Engineer: The target is VV2750, a UPF0231 protein from Vibrio vulnificus, and the binder is an antibody Fv.

Target sequence: MDYEFKKNILDGHYYCHCSMDHEIVGRWVQEEIGKESTKIAQVLALIVAARSNPTEELCLNGTEISLMICGDEVTVQDNALLHSYELEAESEFELYDCESVACCGLEDFEQLIQQWQLFVRR

Starting design: VH: EVQLVQSGAEVKKPGSSVKVSCKASGGDFKFNIFSWVRQAPGQGLEWMGGILPYLGLANYAQKFQGRVTITADESTSTAYMELSSLRSEDTAVYYCARQFFAATFSGSWGQGTLVTVSS VL: NFMLTQPHSVSESPGKTVTISCTRSSGKIKSGFLYWYQQRPGSAPTTVIYRNNKRASGVPDRFSGSIDSSSNSASLTISGLKTEDEADYYCQSDGGNVTDRVFGGGTKLTVL

Structure prediction before any mutation:
Amino acid sequence: MDYEFKKNILDGHYYCHCSMDHEIVGRWVQEEIGKESTKIAQVLALIVAARSNPTEELCLNGTEISLMICGDEVTVQDNALLHSYELEAESEFELYDCESVACCGLEDFEQLIQQWQLFVRR
Amino acid sequence: EVQLVQSGAEVKKPGSSVKVSCKASGGDFKFNIFSWVRQAPGQGLEWMGGILPYLGLANYAQKFQGRVTITADESTSTAYMELSSLRSEDTAVYYCARQFFAATFSGSWGQGTLVTVSS
Amino acid sequence: NFMLTQPHSVSESPGKTVTISCTRSSGKIKSGFLYWYQQRPGSAPTTVIYRNNKRASGVPDRFSGSIDSSSNSASLTISGLKTEDEADYYCQSDGGNVTDRVFGGGTKLTVL
Repeated sequence: MDYEFKKNILDGHYYCHCSMDHEIVGRWVQEEIGKESTKIAQVLALIVAARSNPTEELCLNGTEISLMICGDEVTVQDNALLHSYELEAESEFELYDCESVACCGLEDFEQLIQQWQLFVRR
Repeated sequence: EVQLVQSGAEVKKPGSSVKVSCKASGGDFKFNIFSWVRQAPGQGLEWMGGILPYLGLANYAQKFQGRVTITADESTSTAYMELSSLRSEDTAVYYCARQFFAATFSGSWGQGTLVTVSS
Repeated sequence: NFMLTQPHSVSESPGKTVTISCTRSSGKIKSGFLYWYQQRPGSAPTTVIYRNNKRASGVPDRFSGSIDSSSNSASLTISGLKTEDEADYYCQSDGGNVTDRVFGGGTKLTVL
């Protein structure tokens, strides 16, 4: 997973663009975490907890996009997909694409969050 | 499997303070959210506040802001709730509850601690 | 900054099905995970449902949780009612901060 950070000088917003198949990860960083140091600290704590509890499924619920970590796999998922999974057959679940869900490795995810933290602290 | 054992019942006078302990055995103490929830006689559950020990992050319900302090001691795996300026309406059973901060399992509840505030 | 509203009481006969509602006053029900607790008289609460619809260890399959976005509510459904199900039931959601919890007012279930 590759990523690029930008601060748009016209609107002052911070952007995180992740490579193809990981676009929702960038959206999650921008929209659910932003530059709030407390939220970044919670995510980093979740990563530490995941390493200490590799058989547990750890979840951080967002307003629109949620994070899950199990072992060394991170999943970022649109909450609409979570709701659909609870109500529908497997085939409807398969209709959602990588813009609604993405997976990445825990080490790559940690690096992303640490680099974002450094970027927004400027 | 985590068990939560709370300190014993207390009788307090108005204006004093009470500090209730909640000892956790098992689990990963620092990554649990410890919530304090009270229940007055015949009433429902009322959230007072909670702490995530790993971050030292404590937050309180607005009703108790300024009167409640929630702390954790990782070395003894014990969470604490201190309520000051006690009034008769603070008579209740005080529960600690534990959830992994990532909402991944059901959590557990302590047995409760009766605090009676009377003159 | 939101409330969870439950019916004050519900009753139903053994063997029947009951549903206890939990309606969120502002913001979306999906913005937090829903929990359901059972409390028998004189006892501490115990978890029945966590993370919207997952049963806690030892909870029978006849207990189920669900979310309804259109009514902005959660539901606890108990089928095949037994007399031992008679208890107070509370819903709870995540609040704004990671430590924050919001409880419903509770529902007394009577099994007649």

Where is the site?

Analyst: It spans a helical face from A41 to S52, a strand from L58 to L60 with its flanking loops, and a helical patch around H83. Unprefixed residues are the target's, while H: and L: mark the binder's heavy and light chains, each numbered sequentially. All structures and binding effects here are computed, not measured.

Engineer: What happens to affinity when H:L55→M/H:T104→V/L:S31→L/L:G32→S is introduced into the starting design?

Analyst: Predicted affinity holds steady, so the start remains the current lead. Methionine covers A41, Q42 and A45 as leucine does, and H:V104 still hydrogen-bonds to the E57 backbone. L:L31 gives up a backbone bond to N61, at no evident net cost.

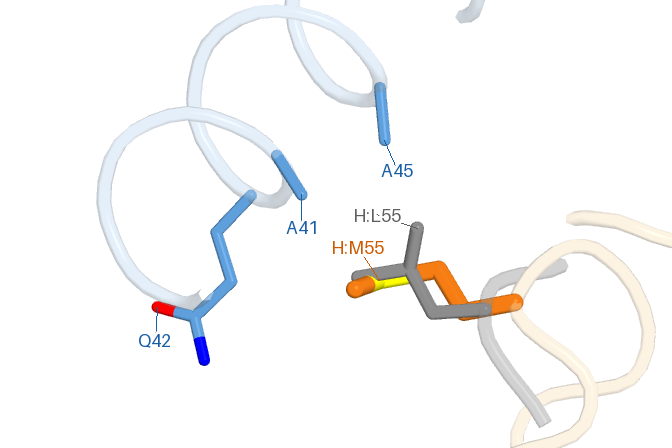
H:L55→M beside A41, Q42 and A45, with the old side chain gray, the new one orange and target residues blue. Only one of the repeated predictions is pictured each time, with dashes for its possible hydrogen bonds; only those that persist from model to model count as bonds in the text.

Engineer: Is it true that H:A102→G/L:N97→D would leave binding unaffected?

Analyst: No, predicted binding rises sharply, making this the current lead. In CDR-H3, alanine rests against C59, whereas glycine bonds to it backbone to backbone, perhaps because the loop can approach the strand more closely. In CDR-L3, aspartate replaces an unengaged asparagine and hydrogen-bonds to Q42. Either mutation could drive the gain.

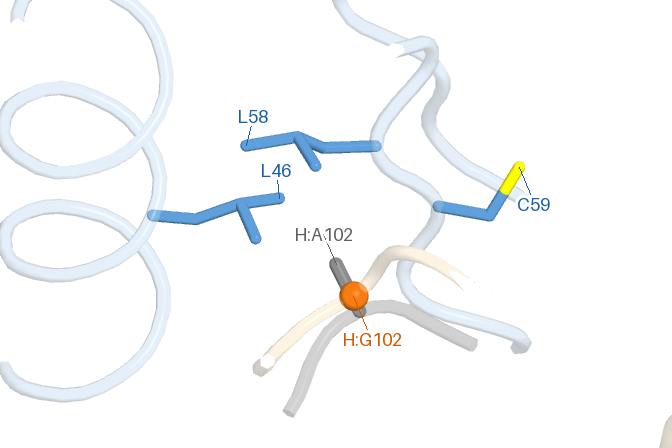
H:A102→G beside L46, L58 and C59.

Engineer: Does H:L55→S/H:G102→M/L:R51→Y/L:D97→Y bring stronger binding than the current lead's?

Analyst: No, modelled binding weakens greatly. The pose shifts, serine loses most of leucine's helix contact, and the tyrosines trade the E57 salt bridge and Q42 hydrogen bond for packing. H:M102 keeps the C59 bond, so that bond alone seems insufficient.

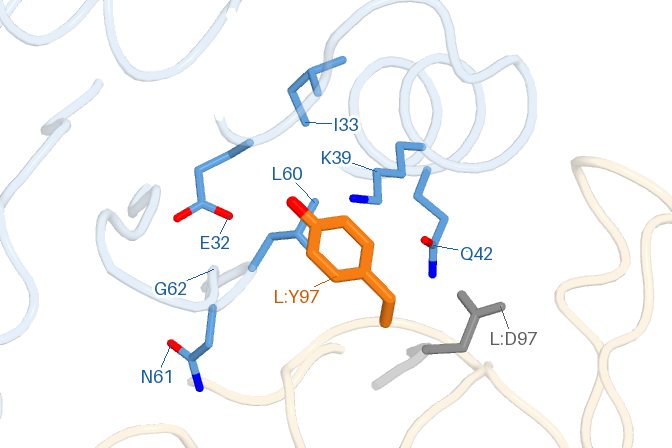
L:D97→Y among I33, K39, Q42 and L60.

Engineer: How does L:D97→S/L:V98→L change affinity?

Analyst: It is predicted to lower it substantially. Leucine meets Q42 as valine does, but the shorter serine loses aspartate's hydrogen bond there. CDR-L1 also loses its links to E64 and T63, so the cost may be spread out.

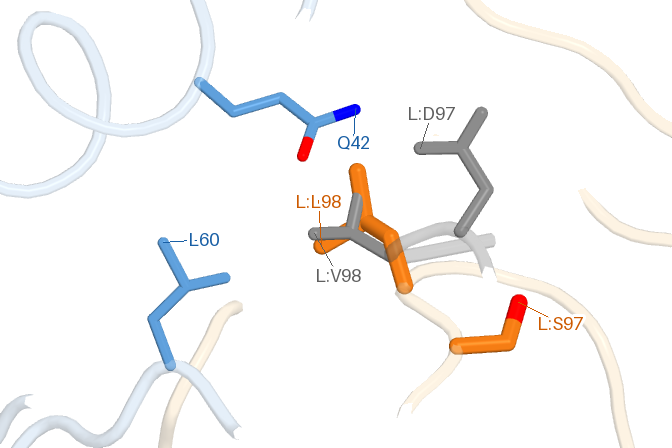
L:D97→S/L:V98→L near Q42 and L60.

Engineer: True or false: with H:Y54→W/L:G32→I, the binder no longer matches the current lead.

Analyst: True, it is expected to bind far less well. Tryptophan extends tyrosine's A45 contact to V48, and isoleucine, like glycine, only grazes N61. But H:L55 leaves A41 and the E64 and T63 links vanish, suggesting that added bulk displaces neighbours.

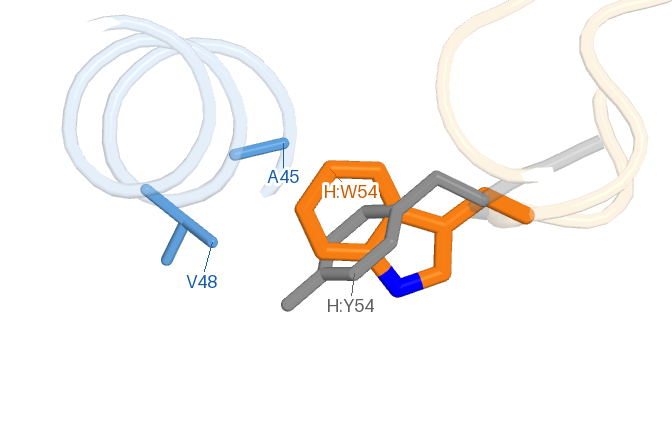
H:Y54→W beside A45 and V48.

Engineer: What's the binding verdict on H:L55→S/H:G102→F/L:R51→N/L:N53→S?

Analyst: Unfavorable, with much weaker predicted binding. No reliable pose emerges, so the new contacts are unknown. Removing leucine from the helix, crowding the strand at C59 and losing the charge opposite E57 are all plausible causes.

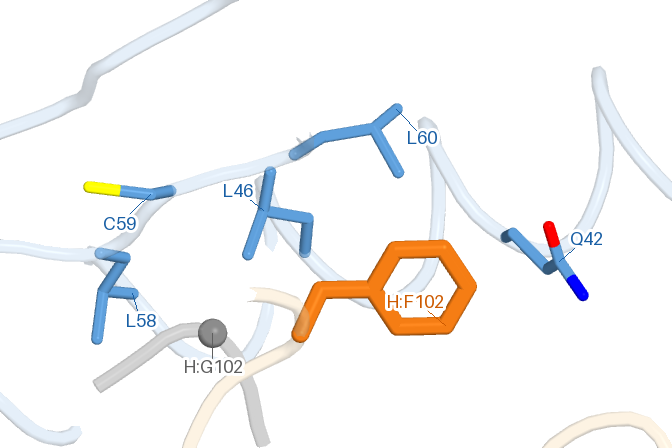
H:G102→F near L46, L58, C59 and L60.

Engineer: What happens to affinity with H:F100→Y/H:G102→R/H:A103→V?

Analyst: Computed affinity falls steeply, and the binder's placement is uncertain. In the current lead, H:F100 lies against N53 and L58 while H:G102 pairs with C59. Arginine may not fit there, though this trial cannot single it out.

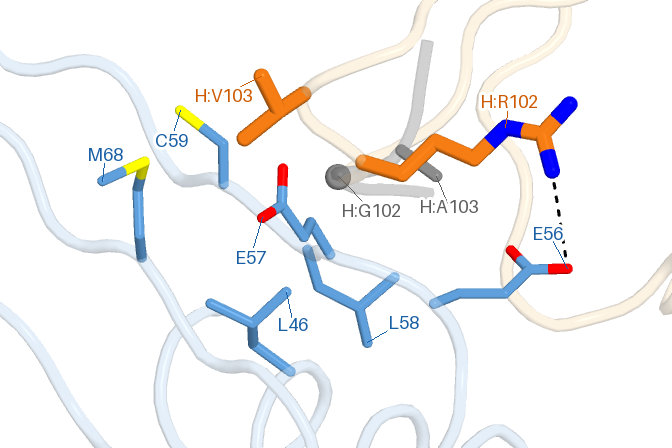
H:G102→R/H:A103→V near E56, E57, L58 and C59.

Engineer: Would H:F101→Y/H:A103→S/L:K28→S leave binding unaffected?

Analyst: No, predicted binding rises, and this becomes the current lead. Tyrosine keeps the ring against A45 and L46 and adds a hydrogen bond to the Q42 backbone. H:S103 bonds to E56, where alanine has no steady partner. These hydroxyls may outweigh losing the salt bridge from L:K28 to E64.

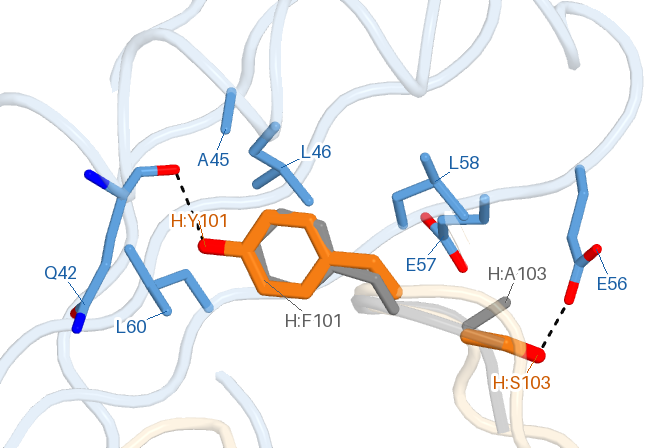
H:F101→Y/H:A103→S with Q42, A45, L46 and E56.

Engineer: Does H:Y101→R/L:G32→T/L:F33→I/L:N52→Q strengthen binding?

Analyst: No, modelled binding weakens greatly, leaving no trustworthy pose. The mutations remove aromatic rings from A45 and L46 and from C59 and N61, and lengthen an amide that bonds to H83. Any of these could matter.

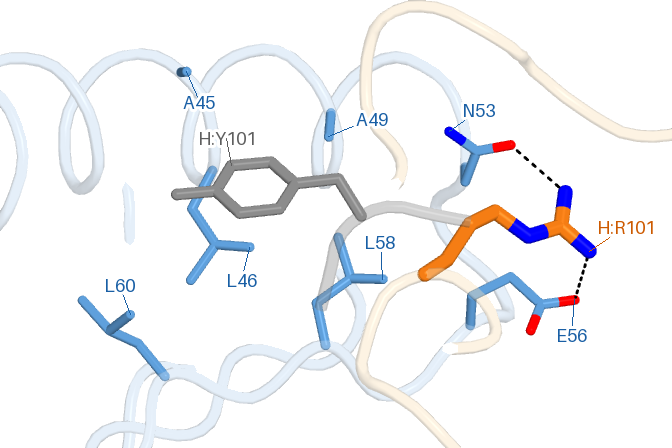
H:Y101→R near A45, L46, A49 and L58.

Engineer: How does H:L55→Y/L:F33→H/L:V98→N change affinity?

Analyst: The prediction is a large drop. With the pose unresolved, I can only infer that tyrosine is too large for leucine's place on the helix, or that more polar residues suit the packing at C59 and Q42 poorly.

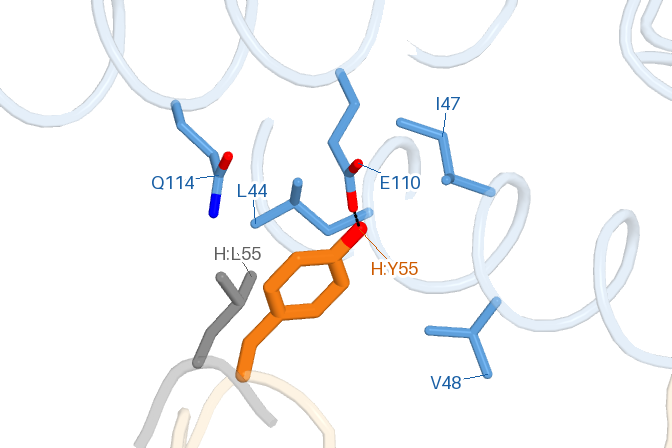
H:L55→Y near L44, I47 and V48, with the old binder laid onto the new pose.

Engineer: True or false: H:Y101→F/H:G102→A/L:F33→Y binds less well than the current lead.

Analyst: True, far less well in the prediction. Phenylalanine loses the Q42 backbone bond, although alanine keeps the C59 bond. L:Y33 adds contact with L82, but nearby light-chain bonds to H83 and N61 disappear.

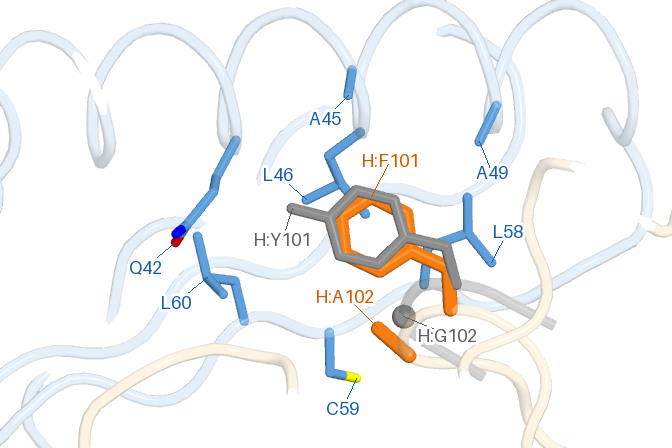
H:Y101→F/H:G102→A with Q42, L46, L58 and C59.

Engineer: What's the verdict on H:Y101→F/H:G102→A/L:K30→L?

Analyst: Mildly unfavorable, with slightly weaker predicted binding. The Q42 backbone bond goes again, the C59 bond stays, and leucine preserves lysine's H83 contacts. The heavy-chain mutations match the previous trial's, which suggests that L:F33→Y causes much of that larger loss, unless L:K30→L compensates here.

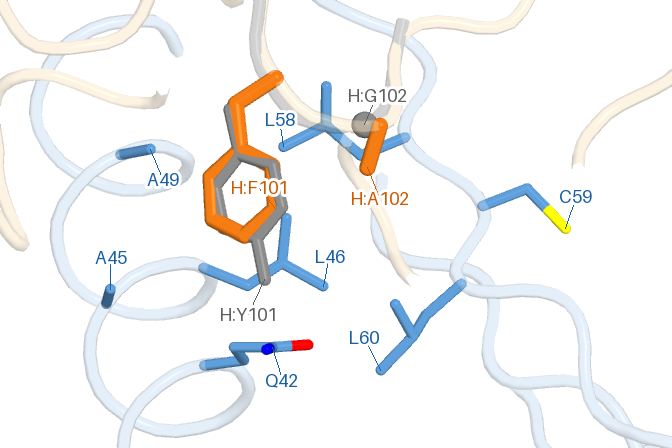
H:Y101→F/H:G102→A beside Q42, A45, L46 and C59.

Engineer: What happens to affinity when H:Y54→I/L:K30→L is introduced?

Analyst: Computed affinity holds steady, so the current lead stays. Isoleucine only brushes the helix where tyrosine leans on A45, suggesting that ring is dispensable. L:L30 still bonds to H83 through its backbone, which needs no lysine charge.

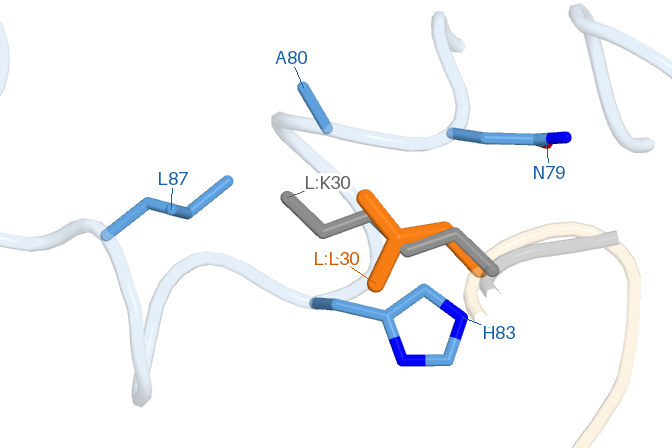
L:K30→L near N79, A80 and H83.

Engineer: Is it true that L:K30→S/L:G32→Y/L:D97→Y would leave binding unaffected?

Analyst: Yes, predicted binding is essentially unaffected, and nothing carries forward. The mutated residues lose their bonds to H83 and Q42, while L:Y32 settles against N61. New packing may compensate, so L:D97 appears replaceable in some settings.

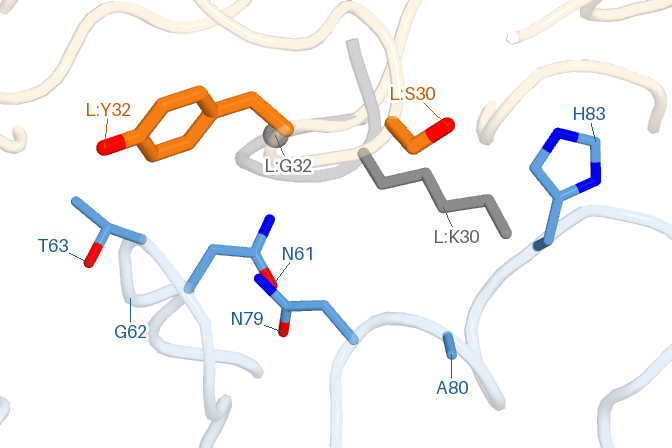
L:K30→S/L:G32→Y near N61, N79 and H83.

Engineer: Does H:Y54→I/H:F105→T/H:G107→V/L:K30→L bring stronger binding?

Analyst: Yes, modelled binding is slightly stronger, and this becomes the current lead. L:L30 gains a backbone bond to N79, while H:I54 and H:T105 loosen contact with A45 and E56, and H:V107 has no steady target partner. Since H:Y54→I/L:K30→L alone is neutral, the CDR-H3 pair probably contributes, though its own contacts don't explain how.

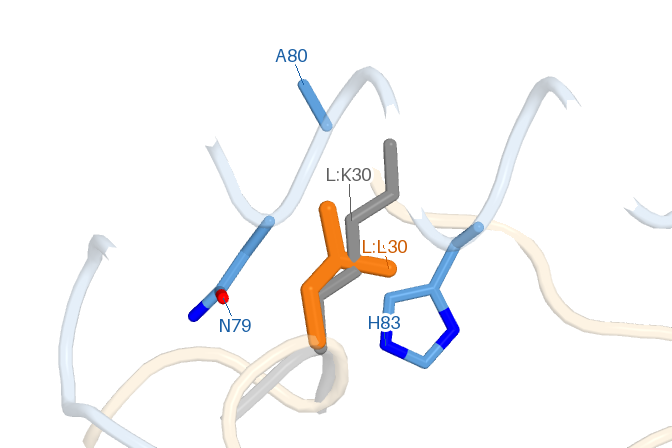
L:K30→L beside N79, A80 and H83.

Engineer: How does H:F31→M/L:S31→N/L:G32→L/L:D94→L change affinity?

Analyst: It is expected to leave it about the same, so the current lead stands. CDR-L1 makes new hydrogen bonds to N61, N79 and H83, but L:L94 loses aspartate's bond to N61, and methionine lacks phenylalanine's contact with S52. Gains and losses seem to cancel.

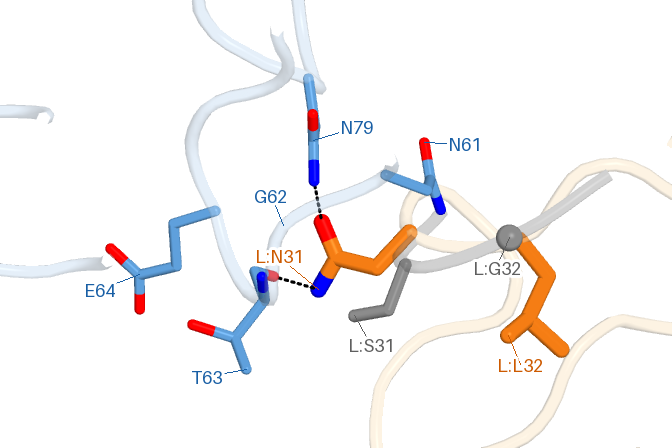
L:S31→N/L:G32→L near N61, T63 and N79.

Engineer: Which design ranks highest overall?

Analyst: The one carrying H:Y54→I/H:F101→Y/H:A102→G/H:A103→S/H:F105→T/H:G107→V and L:K28→S/L:K30→L/L:N97→D. It is predicted to bind far better than the start, with a confidently modelled interface.

Final design: VH: EVQLVQSGAEVKKPGSSVKVSCKASGGDFKFNIFSWVRQAPGQGLEWMGGILPILGLANYAQKFQGRVTITADESTSTAYMELSSLRSEDTAVYYCARQFYGSTTSVSWGQGTLVTVSS VL: NFMLTQPHSVSESPGKTVTISCTRSSGSILSGFLYWYQQRPGSAPTTVIYRNNKRASGVPDRFSGSIDSSSNSASLTISGLKTEDEADYYCQSDGGDVTDRVFGGGTKLTVL

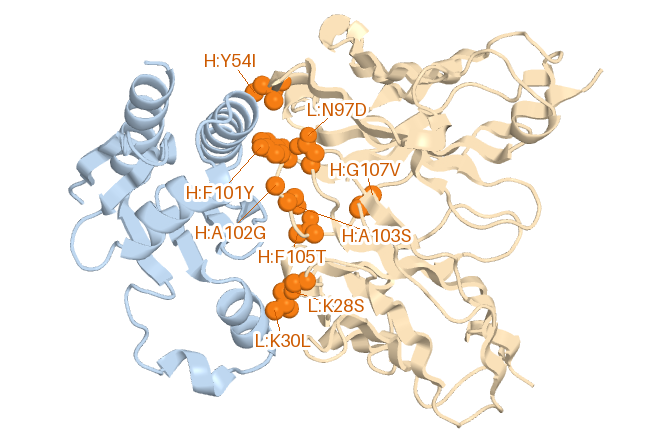
The final complex, with the target pale blue, the binder pale orange and side chains that differ from the start as orange spheres.

Engineer: What does this target want from a binder?

Analyst: The predictions favor hydrophobic cover from A41 to L58, supplied by H:L55, H:F31 and H:F100, plus a tyrosine at H:101 that both packs and bonds to the Q42 backbone. Along the strand and its loop, they favor glycine at H:102 pairing with C59, a small hydroxyl at H:103 for E56, and a positive charge at L:51 for E57.

They also favor L:F33 against C59, L82 and H83, surrounded by hydrogen bonds from the L:30 backbone to N79 and H83, L:N52 to H83, L:S31 to T63 and L:D94 to N61. L:D97 and L:V98 engage Q42, while the side chain at L:30 can vary.

They disfavor designs with bulk at H:102, tryptophan at H:54, serine or tyrosine at H:55, arginine at H:101, or replacements for L:F33, L:R51 or L:V98. Those mutations all come in combinations, so each warning is an inference.